The binder covers a mixed surface on a Flavobacterium response regulator receiver domain. A cluster of aspartates lies beside a largely nonpolar patch between helices, with loops bearing a tyrosine and several serines along the edge.

Target sequence: MELPKKIFYLDDDLDDLYFFKEVVESLGHEVSIYINGKELLRSLNSKSVRPDIIFLDIRMPVFNGEEILQIIKKDDQFKDIPVVMISGYNSKSLVRQYLDAGANYLMKKPSSMADYKSSVERVLDIDWENFQAFA

Starting design, a 92-residue minibinder: QRRRRRRRDREEAFEEIEEELERLLSGFSPAFRARFRRMLRRKRRRYLGSEDGEEEEEEVAELMRQDLFLAFQLFIFVYLKRQRERRRRRRR

Modelled complex:
Amino acid sequence: MELPKKIFYLDDDLDDLYFFKEVVESLGHEVSIYINGKELLRSLNSKSVRPDIIFLDIRMPVFNGEEILQIIKKDDQFKDIPVVMISGYNSKSLVRQYLDAGANYLMKKPSSMADYKSSVERVLDIDWENFQAFA
Amino acid sequence: QRRRRRRRDREEAFEEIEEELERLLSGFSPAFRARFRRMLRRKRRRYLGSEDGEEEEEEVAELMRQDLFLAFQLFIFVYLKRQRERRRRRRR
Repeated sequence: MELPKKIFYLDDDLDDLYFFKEVVESLGHEVSIYINGKELLRSLNSKSVRPDIIFLDIRMPVFNGEEILQIIKKDDQFKDIPVVMISGYNSKSLVRQYLDAGANYLMKKPSSMADYKSSVERVLDIDWENFQAFA
Repeated sequence: QRRRRRRRDREEAFEEIEEELERLLSGFSPAFRARFRRMLRRKRRRYLGSEDGEEEEEEVAELMRQDLFLAFQLFIFVYLKRQRERRRRRRR
């Protein structure tokens, strides 16, 4: 049994937030879900909980997720927290936008729930200190 | 004008997927089906509101199909998990 991780997930779709939370908690981890970036930033700044990793939904038309990502990556206290984009559909320009803003990885949503669970597990097991993007 | 055609194509693809999912839901309660339909309406707005049309529409439709079927599976998973939790609370 691996140590529980603390995960923040930001998405403006309430269903996707609860889906992620229920799946990831079934894997034994702690998840805080946020429907908007200001609430996520408030939690980070309160310092009551430091996440091991942040998941950010790429398709958030209501809020500028790039701005939230940039705020995190400019802050010396938080810039080392891995930020993973998660999406089932994304444009090339939107992906480039988030990568340029400092996102660490893209997790594509697979087509089955079993693969969804294993994809999350693989991302949580990445050694971010030694992570190198492969070609 | 190309934007309008792409939106119509996405609407048609979404409706085909929705009909298929509705058939799979036929054995669930009216309340459960209504909740699922509300989720589908929200996802429809996200898919049809996208202006990034660099991908071919066939590729977009396939990705949309995959995402919607995943959402269906996750919706059922959460429902069953909550039913088990309700039974545990009543036994206490």

All structures and outcomes here are computed, and none has been tested by experiment. Each step makes one or two replacements in the binder and is compared with the working design, the best so far.

Q: What happens when the starting design receives E54→R and F77→D?

A: Predicted binding diminishes sharply, and the pair is dropped. Loop residue E54 only grazes the target's S93, while F77, in helix 3, rests against target residues E22, V23, M113 and K117. The variant has no reliable pose. Putting a carboxylate on that largely nonpolar patch is a plausible cause, though either replacement could contribute.

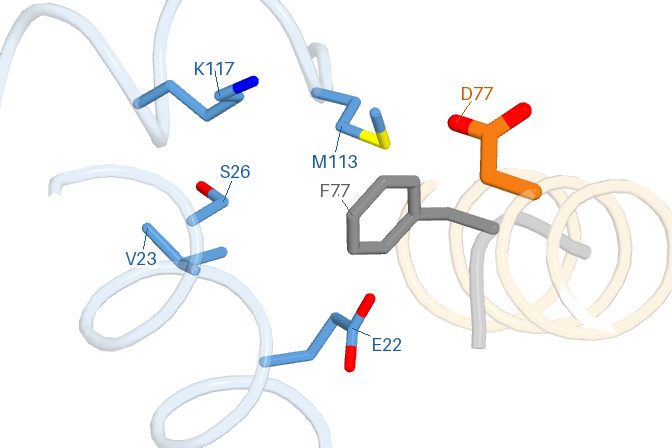
F77→D near the target's E22, V23 and M113, with the old side chain gray, the new one orange and target residues blue. The close-ups each come from a single predicted structure, whose polar contacts are dashed; some don't hold up in repeat predictions, and the text doesn't count them.

Q: How does V78→K fare?

A: The design is far less likely to bind, by the model, so valine stays. From helix 3, V78 touches the target's F19 and E22. Lysine might seem a partner for that glutamate, but no credible complex emerges. A long, charged chain probably suits the spot beside F19 poorly.

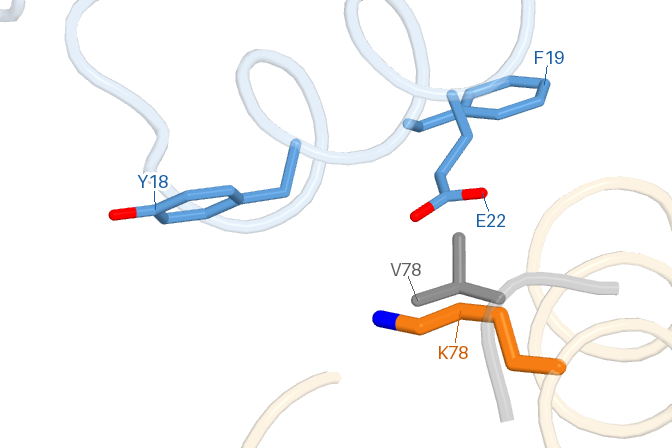
V78→K beside the target's Y18, F19 and E22.

Q: What about E22→L, in the binder's helix 1?

A: It is expected to enhance affinity, and the variant becomes the working design. Neither side chain makes lasting contact with the target, so contacts do not explain the gain. Leucine may help the binder hold its own fold.

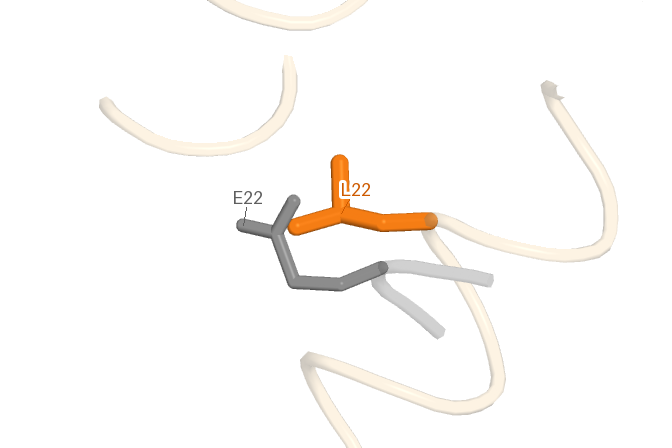
The binder's E22→L, with no target residue near enough to draw.

Q: What comes of D52→E with F77→D?

A: Computed binding goes down steeply, and both are discarded. Loop residue D52 merely brushes the target's S91, whereas F77 covers target residues E22, V23 and M113. Again the model cannot place the binder with confidence. Suspicion falls on the aspartate shared with the first step, although it is not tested alone.

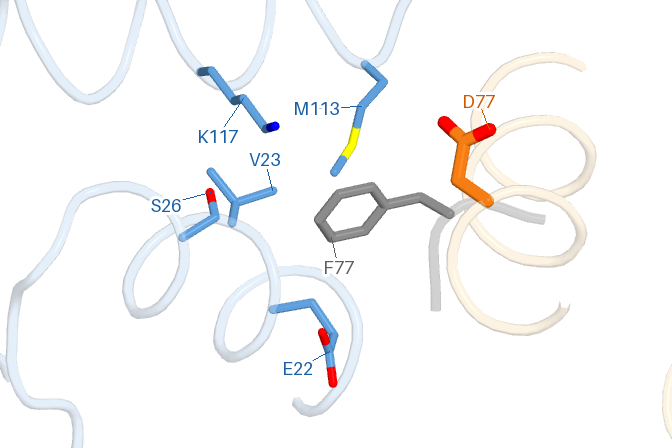
F77→D facing the target's E22, V23 and M113.

Q: What follows from E55→N and L74→F?

A: The modelled interface deteriorates, and neither is kept. In the loop, N55 turns a faint contact into a hydrogen bond with the backbone of the target's N90. In helix 3, F74 retains leucine's target partners F19, M113 and Y116 and adds D16. However, the binder's F75 and V78 lose F19, and F77 loses V23, suggesting that the ring crowds its neighbours.

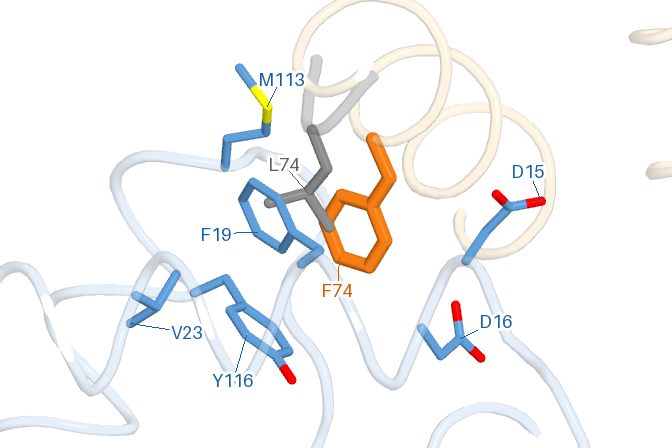
L74→F among the target's D16, F19, M113 and Y116.

Q: What does L70→I do?

A: It is expected to reduce affinity greatly, so leucine remains. L70, in helix 3, lies against the target's K109, S112 and Y116. Isoleucine keeps only S112, and a salt bridge gained between the binder's D67 and the target's K109 does not compensate. Branching nearer the backbone probably gives the wrong shape, despite the identical size.

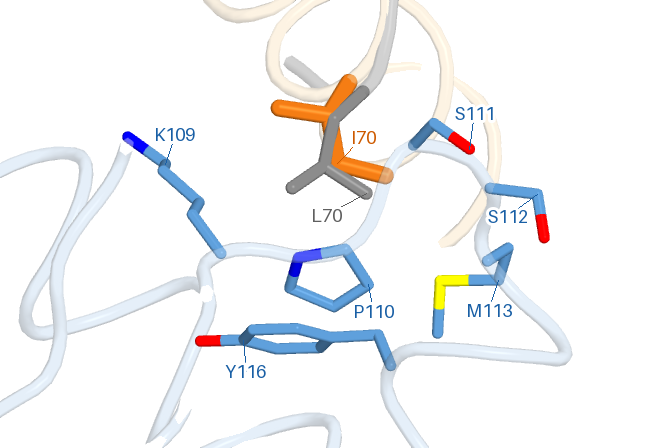
L70→I near the target's K109, S112 and Y116.

Q: Where do M39→Y and Q66→H lead?

A: Computed binding stays about level, and the working design stands. In helix 2, Y39 extends methionine's contact with the target's D15 to D16 and F19, hydrogen-bonding to D16. H66, in helix 3, touches the target's S111 as glutamine does. The binder's R35 and R42 gain salt bridges while K43 loses one, so added contacts need not add up to an advantage.

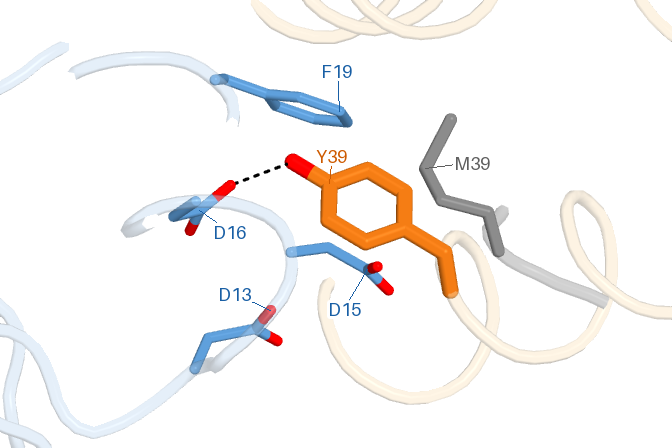
M39→Y beside the target's D15, D16 and F19.

Q: How does the model judge R46→L?

A: Binding becomes much less likely in the prediction, and arginine is retained. From helix 2, R46 forms salt bridges with the target's D11, D12, D13, D16 and D57. Leucine can offer these carboxylates neither positive charge nor hydrogen bonds, which probably explains why no dependable pose is found.

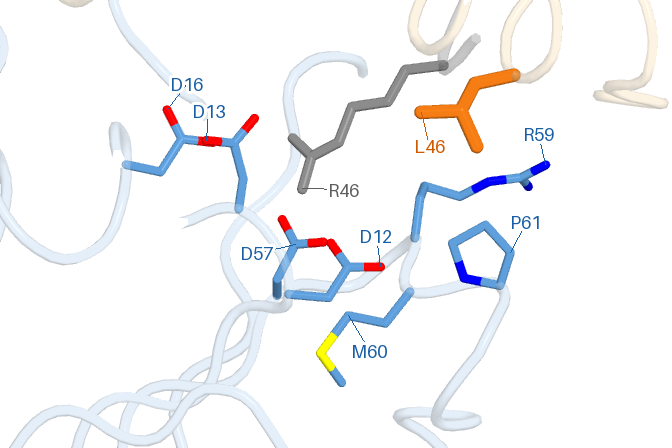
R46→L at the target's D12, D13, D16 and D57.

Q: What is the effect of L70→M with K81→G?

A: The pair is predicted to diminish binding and is set aside. M70 keeps the target's S112 and Y116 but trades K109 for S111 and M113, and the binder's Q66 loses S111. G81 gives up lysine's salt bridge to the target's E22, and glycine may also loosen helix 3. The two effects cannot be separated.

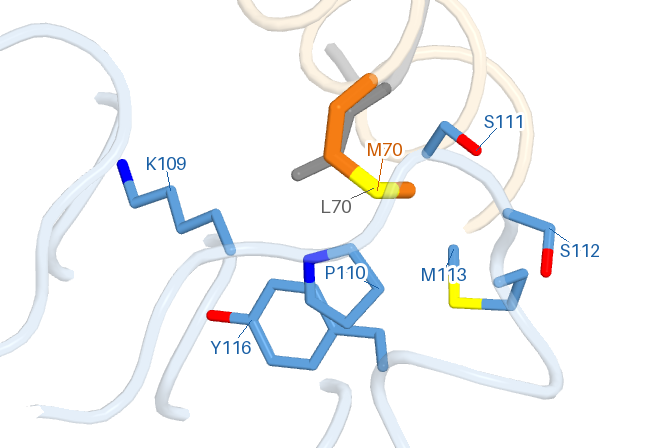
L70→M near the target's K109, S111, S112, M113 and Y116.

Q: And M39→L?

A: The modelled interface is no better and no worse, so methionine stays. Leucine holds the target's D15 and also reaches F19. Elsewhere, the binder's E55 gains contact with the target's Y89, and R46 loses its bridge to D16. Position 39 appears tolerant of different uncharged side chains.

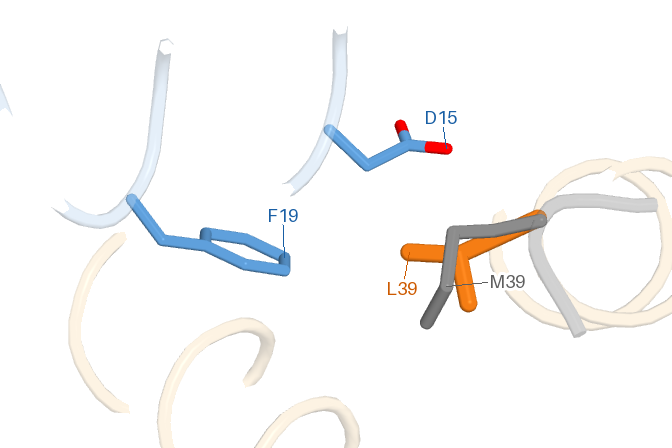
M39→L next to the target's D15 and F19.

Q: What results from V78→Y and R82→Q, both in helix 3?

A: Computed binding goes down, and the pair is left behind. Y78 keeps the target's F19 but exchanges E22 for Y18, while Q82 loses arginine's slight touch on Y18. The binder's F77 comes off the target's V23, and a new hydrogen bond from binder Y79 to target D15 does not rescue the design. Together with the lysine result, this suggests that position 78 prefers something compact and nonpolar.

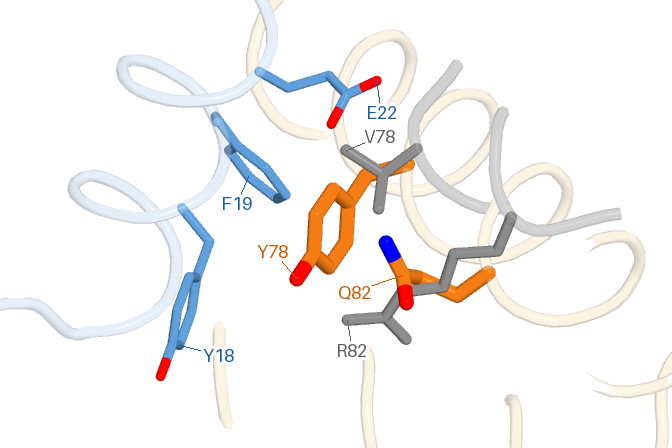
V78→Y and R82→Q near the target's Y18, F19 and E22.

Q: How does L70→W turn out?

A: The model makes this design less likely to bind, and it is not adopted. Tryptophan keeps the target's K109 and Y116, adds F19 and M113, and hydrogen-bonds to D16. But the pose shifts: the binder's M39 and R42 leave the target's D15, and R46 leaves D16. The large ring seems to win its contacts at the expense of helix 2.

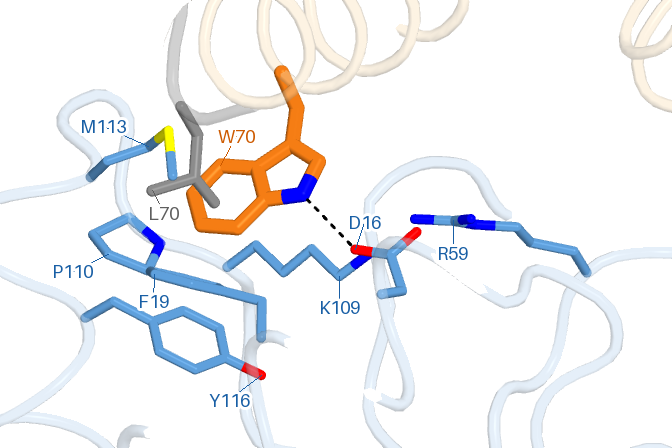
L70→W among the target's D16, F19, K109, M113 and Y116.

Q: What do E55→D and E59→L bring?

A: The modelled interface deteriorates badly, leaving no trustworthy pose, and both are rejected. E55 only skims the target's N90 and S91, and E59, in helix 3, has no persistent target partner. Such sparse contacts do not account for so large a loss.

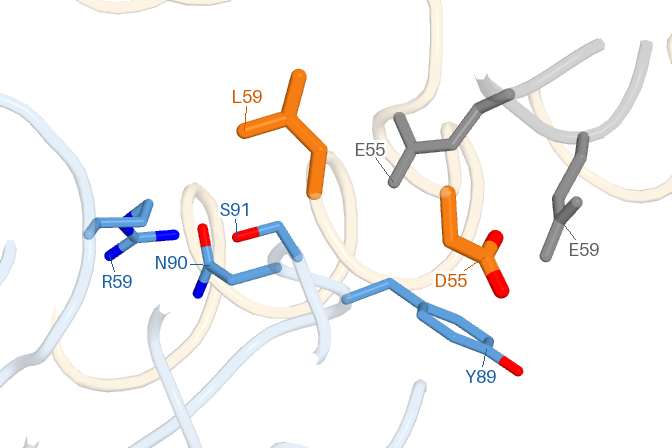
E55→D and E59→L laid onto the earlier pose, near the target's R59, Y89, N90 and S91.

Q: What happens with R46→N and F77→L?

A: A large reduction in affinity is expected, and neither goes forward. Asparagine is polar, but lacks the charge and reach that R46 brings to the target's aspartates. Leucine offers less surface than F77 to the target's E22, V23 and M113. No convincing pose forms. The R46→L result suggests that losing arginine could be enough, so L77 cannot be judged separately.

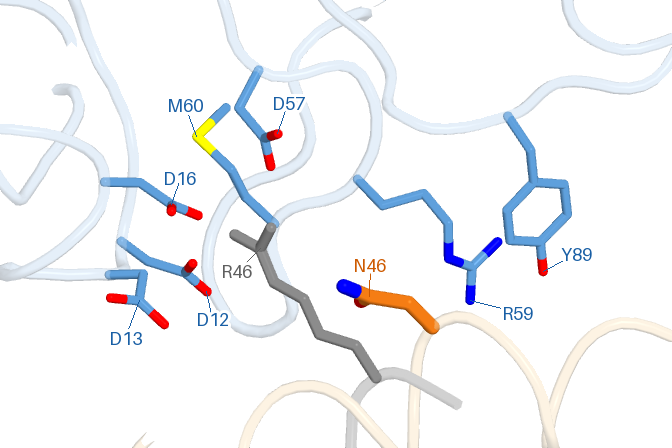
R46→N facing the target's D12, D13, D16 and D57.

Q: What about E59→D?

A: Predicted binding is essentially unchanged, and glutamate is kept. Neither residue engages the target steadily, and shortening the side chain while preserving its charge appears to matter little.

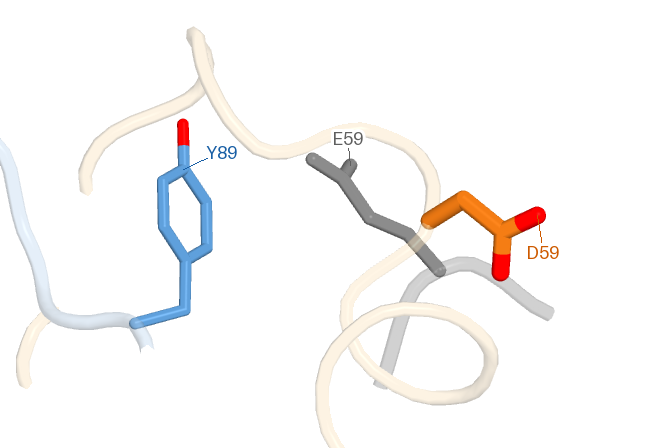
E59→D with the target's Y89 nearby.

Q: How do Q66→S and F77→W fare together?

A: They are predicted to boost binding, and both enter the working design. W77 keeps the target's E22, V23 and M113 and extends to S26. S66 only grazes the target's P110 and S111, giving up glutamine's firmer contact with S111. The binder's E55 and L63 also gain contact with the target's Y89 and G88, respectively. A broader ring plausibly covers the patch better, but the smaller serine may help too.

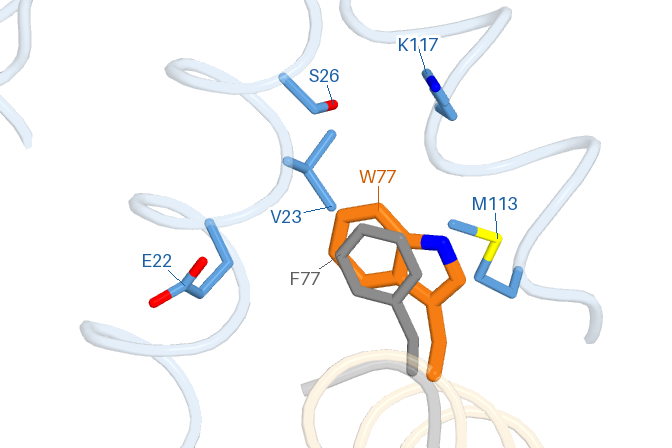
F77→W against the target's E22, V23, S26 and M113.

Q: What is the outcome of E55→L with L63→V?

A: The modelled interface improves, and this becomes the working design. L55 still lies against the target's Y89, though without glutamate's hydrogen bond. V63, in helix 3, keeps the target's G88 and releases Y89. Meanwhile, the binder's E54 gains hydrogen bonds to the target's S91 and S93. The loop may be settling into a better fit, but neither replacement can take the credit alone.

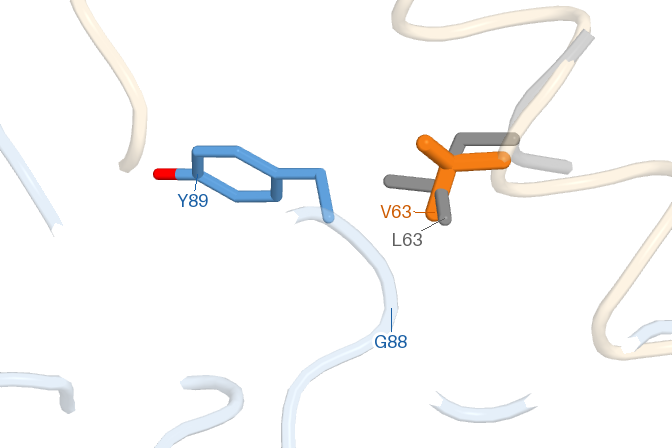
L63→V beside the target's G88 and Y89.

Q: What does F69→Q change?

A: Computed binding holds roughly steady, so phenylalanine remains. At this helix 3 position, either residue just brushes the target's S111. The binder's L70 gains a backbone hydrogen bond to S111 as Q73 loses its own, and V63 regains the target's Y89. These shifts appear to balance out.

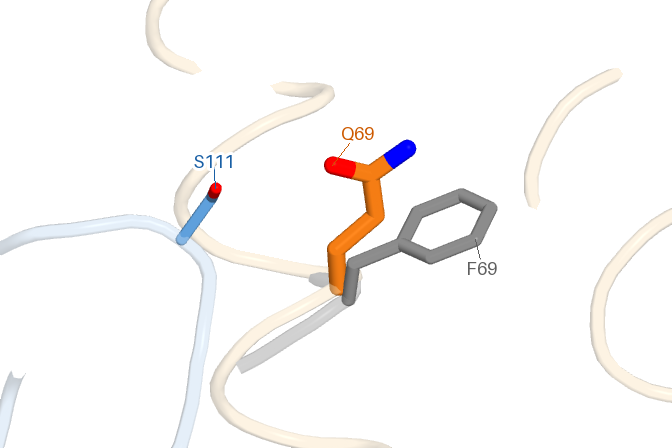
F69→Q near the target's S111.

Q: Where do Y47→W and G49→A leave the design?

A: It is far less likely to bind, by the model, and both are dropped. Neither Y47 in helix 2 nor G49 in the following loop contacts the target steadily, so contacts cannot explain the loss of a reliable pose. Extra bulk or a less flexible turn might disturb the binder's own shape.

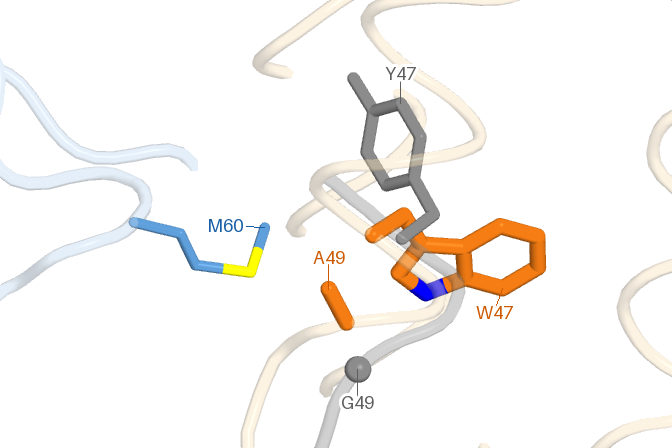
Y47→W and G49→A laid onto the earlier pose, near the target's M60.

Q: Which design comes out best overall?

A: The one carrying E22→L, E55→L, L63→V, Q66→S and F77→W. It is predicted to bind far better than the starting design, with a confidently modelled interface.

Final sequence: QRRRRRRRDREEAFEEIEEELLRLLSGFSPAFRARFRRMLRRKRRRYLGSEDGELEEEEVAEVMRSDLFLAFQLFIWVYLKRQRERRRRRRR

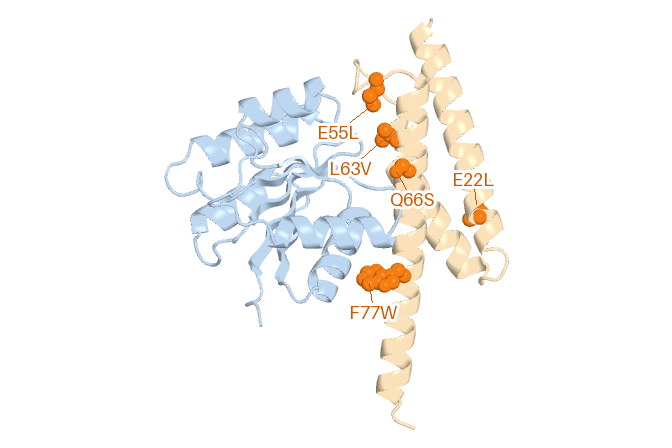
The final complex, with the target pale blue, the binder pale orange and side chains that differ from the start as orange spheres.

Q: What does this target want from a binder?

A: The predictions favor positive charge from helix 2 against the target's aspartates. Above all, that means arginine at binder position 46, bridging D11, D12, D16 and D57, supported by R42 and K43.

Along helix 3, they favor well-fitted nonpolar side chains: leucine at 70 against the target's K109 and Y116, leucine at 74 and compact valine at 78 against F19, and a broad aromatic at 77 over V23 and M113. Polar contacts border this core, with the binder's Q73 hydrogen-bonding to the backbone of the target's S111 and M113, and K81 and R82 pairing with the target's E22. In the best design's loop, L55 meets the target's Y89 and E54 reaches S91 and S93. Binder positions 39 and 69 allow some variety.

The predictions argue against removing R46, placing charge at 77 or 78, and reshaping or enlarging L70, with more tentative warnings against rings at 74 and 78. Extra contacts offer little when they displace existing ones, and even residues away from the target need care, since replacing them can move predicted binding in either direction.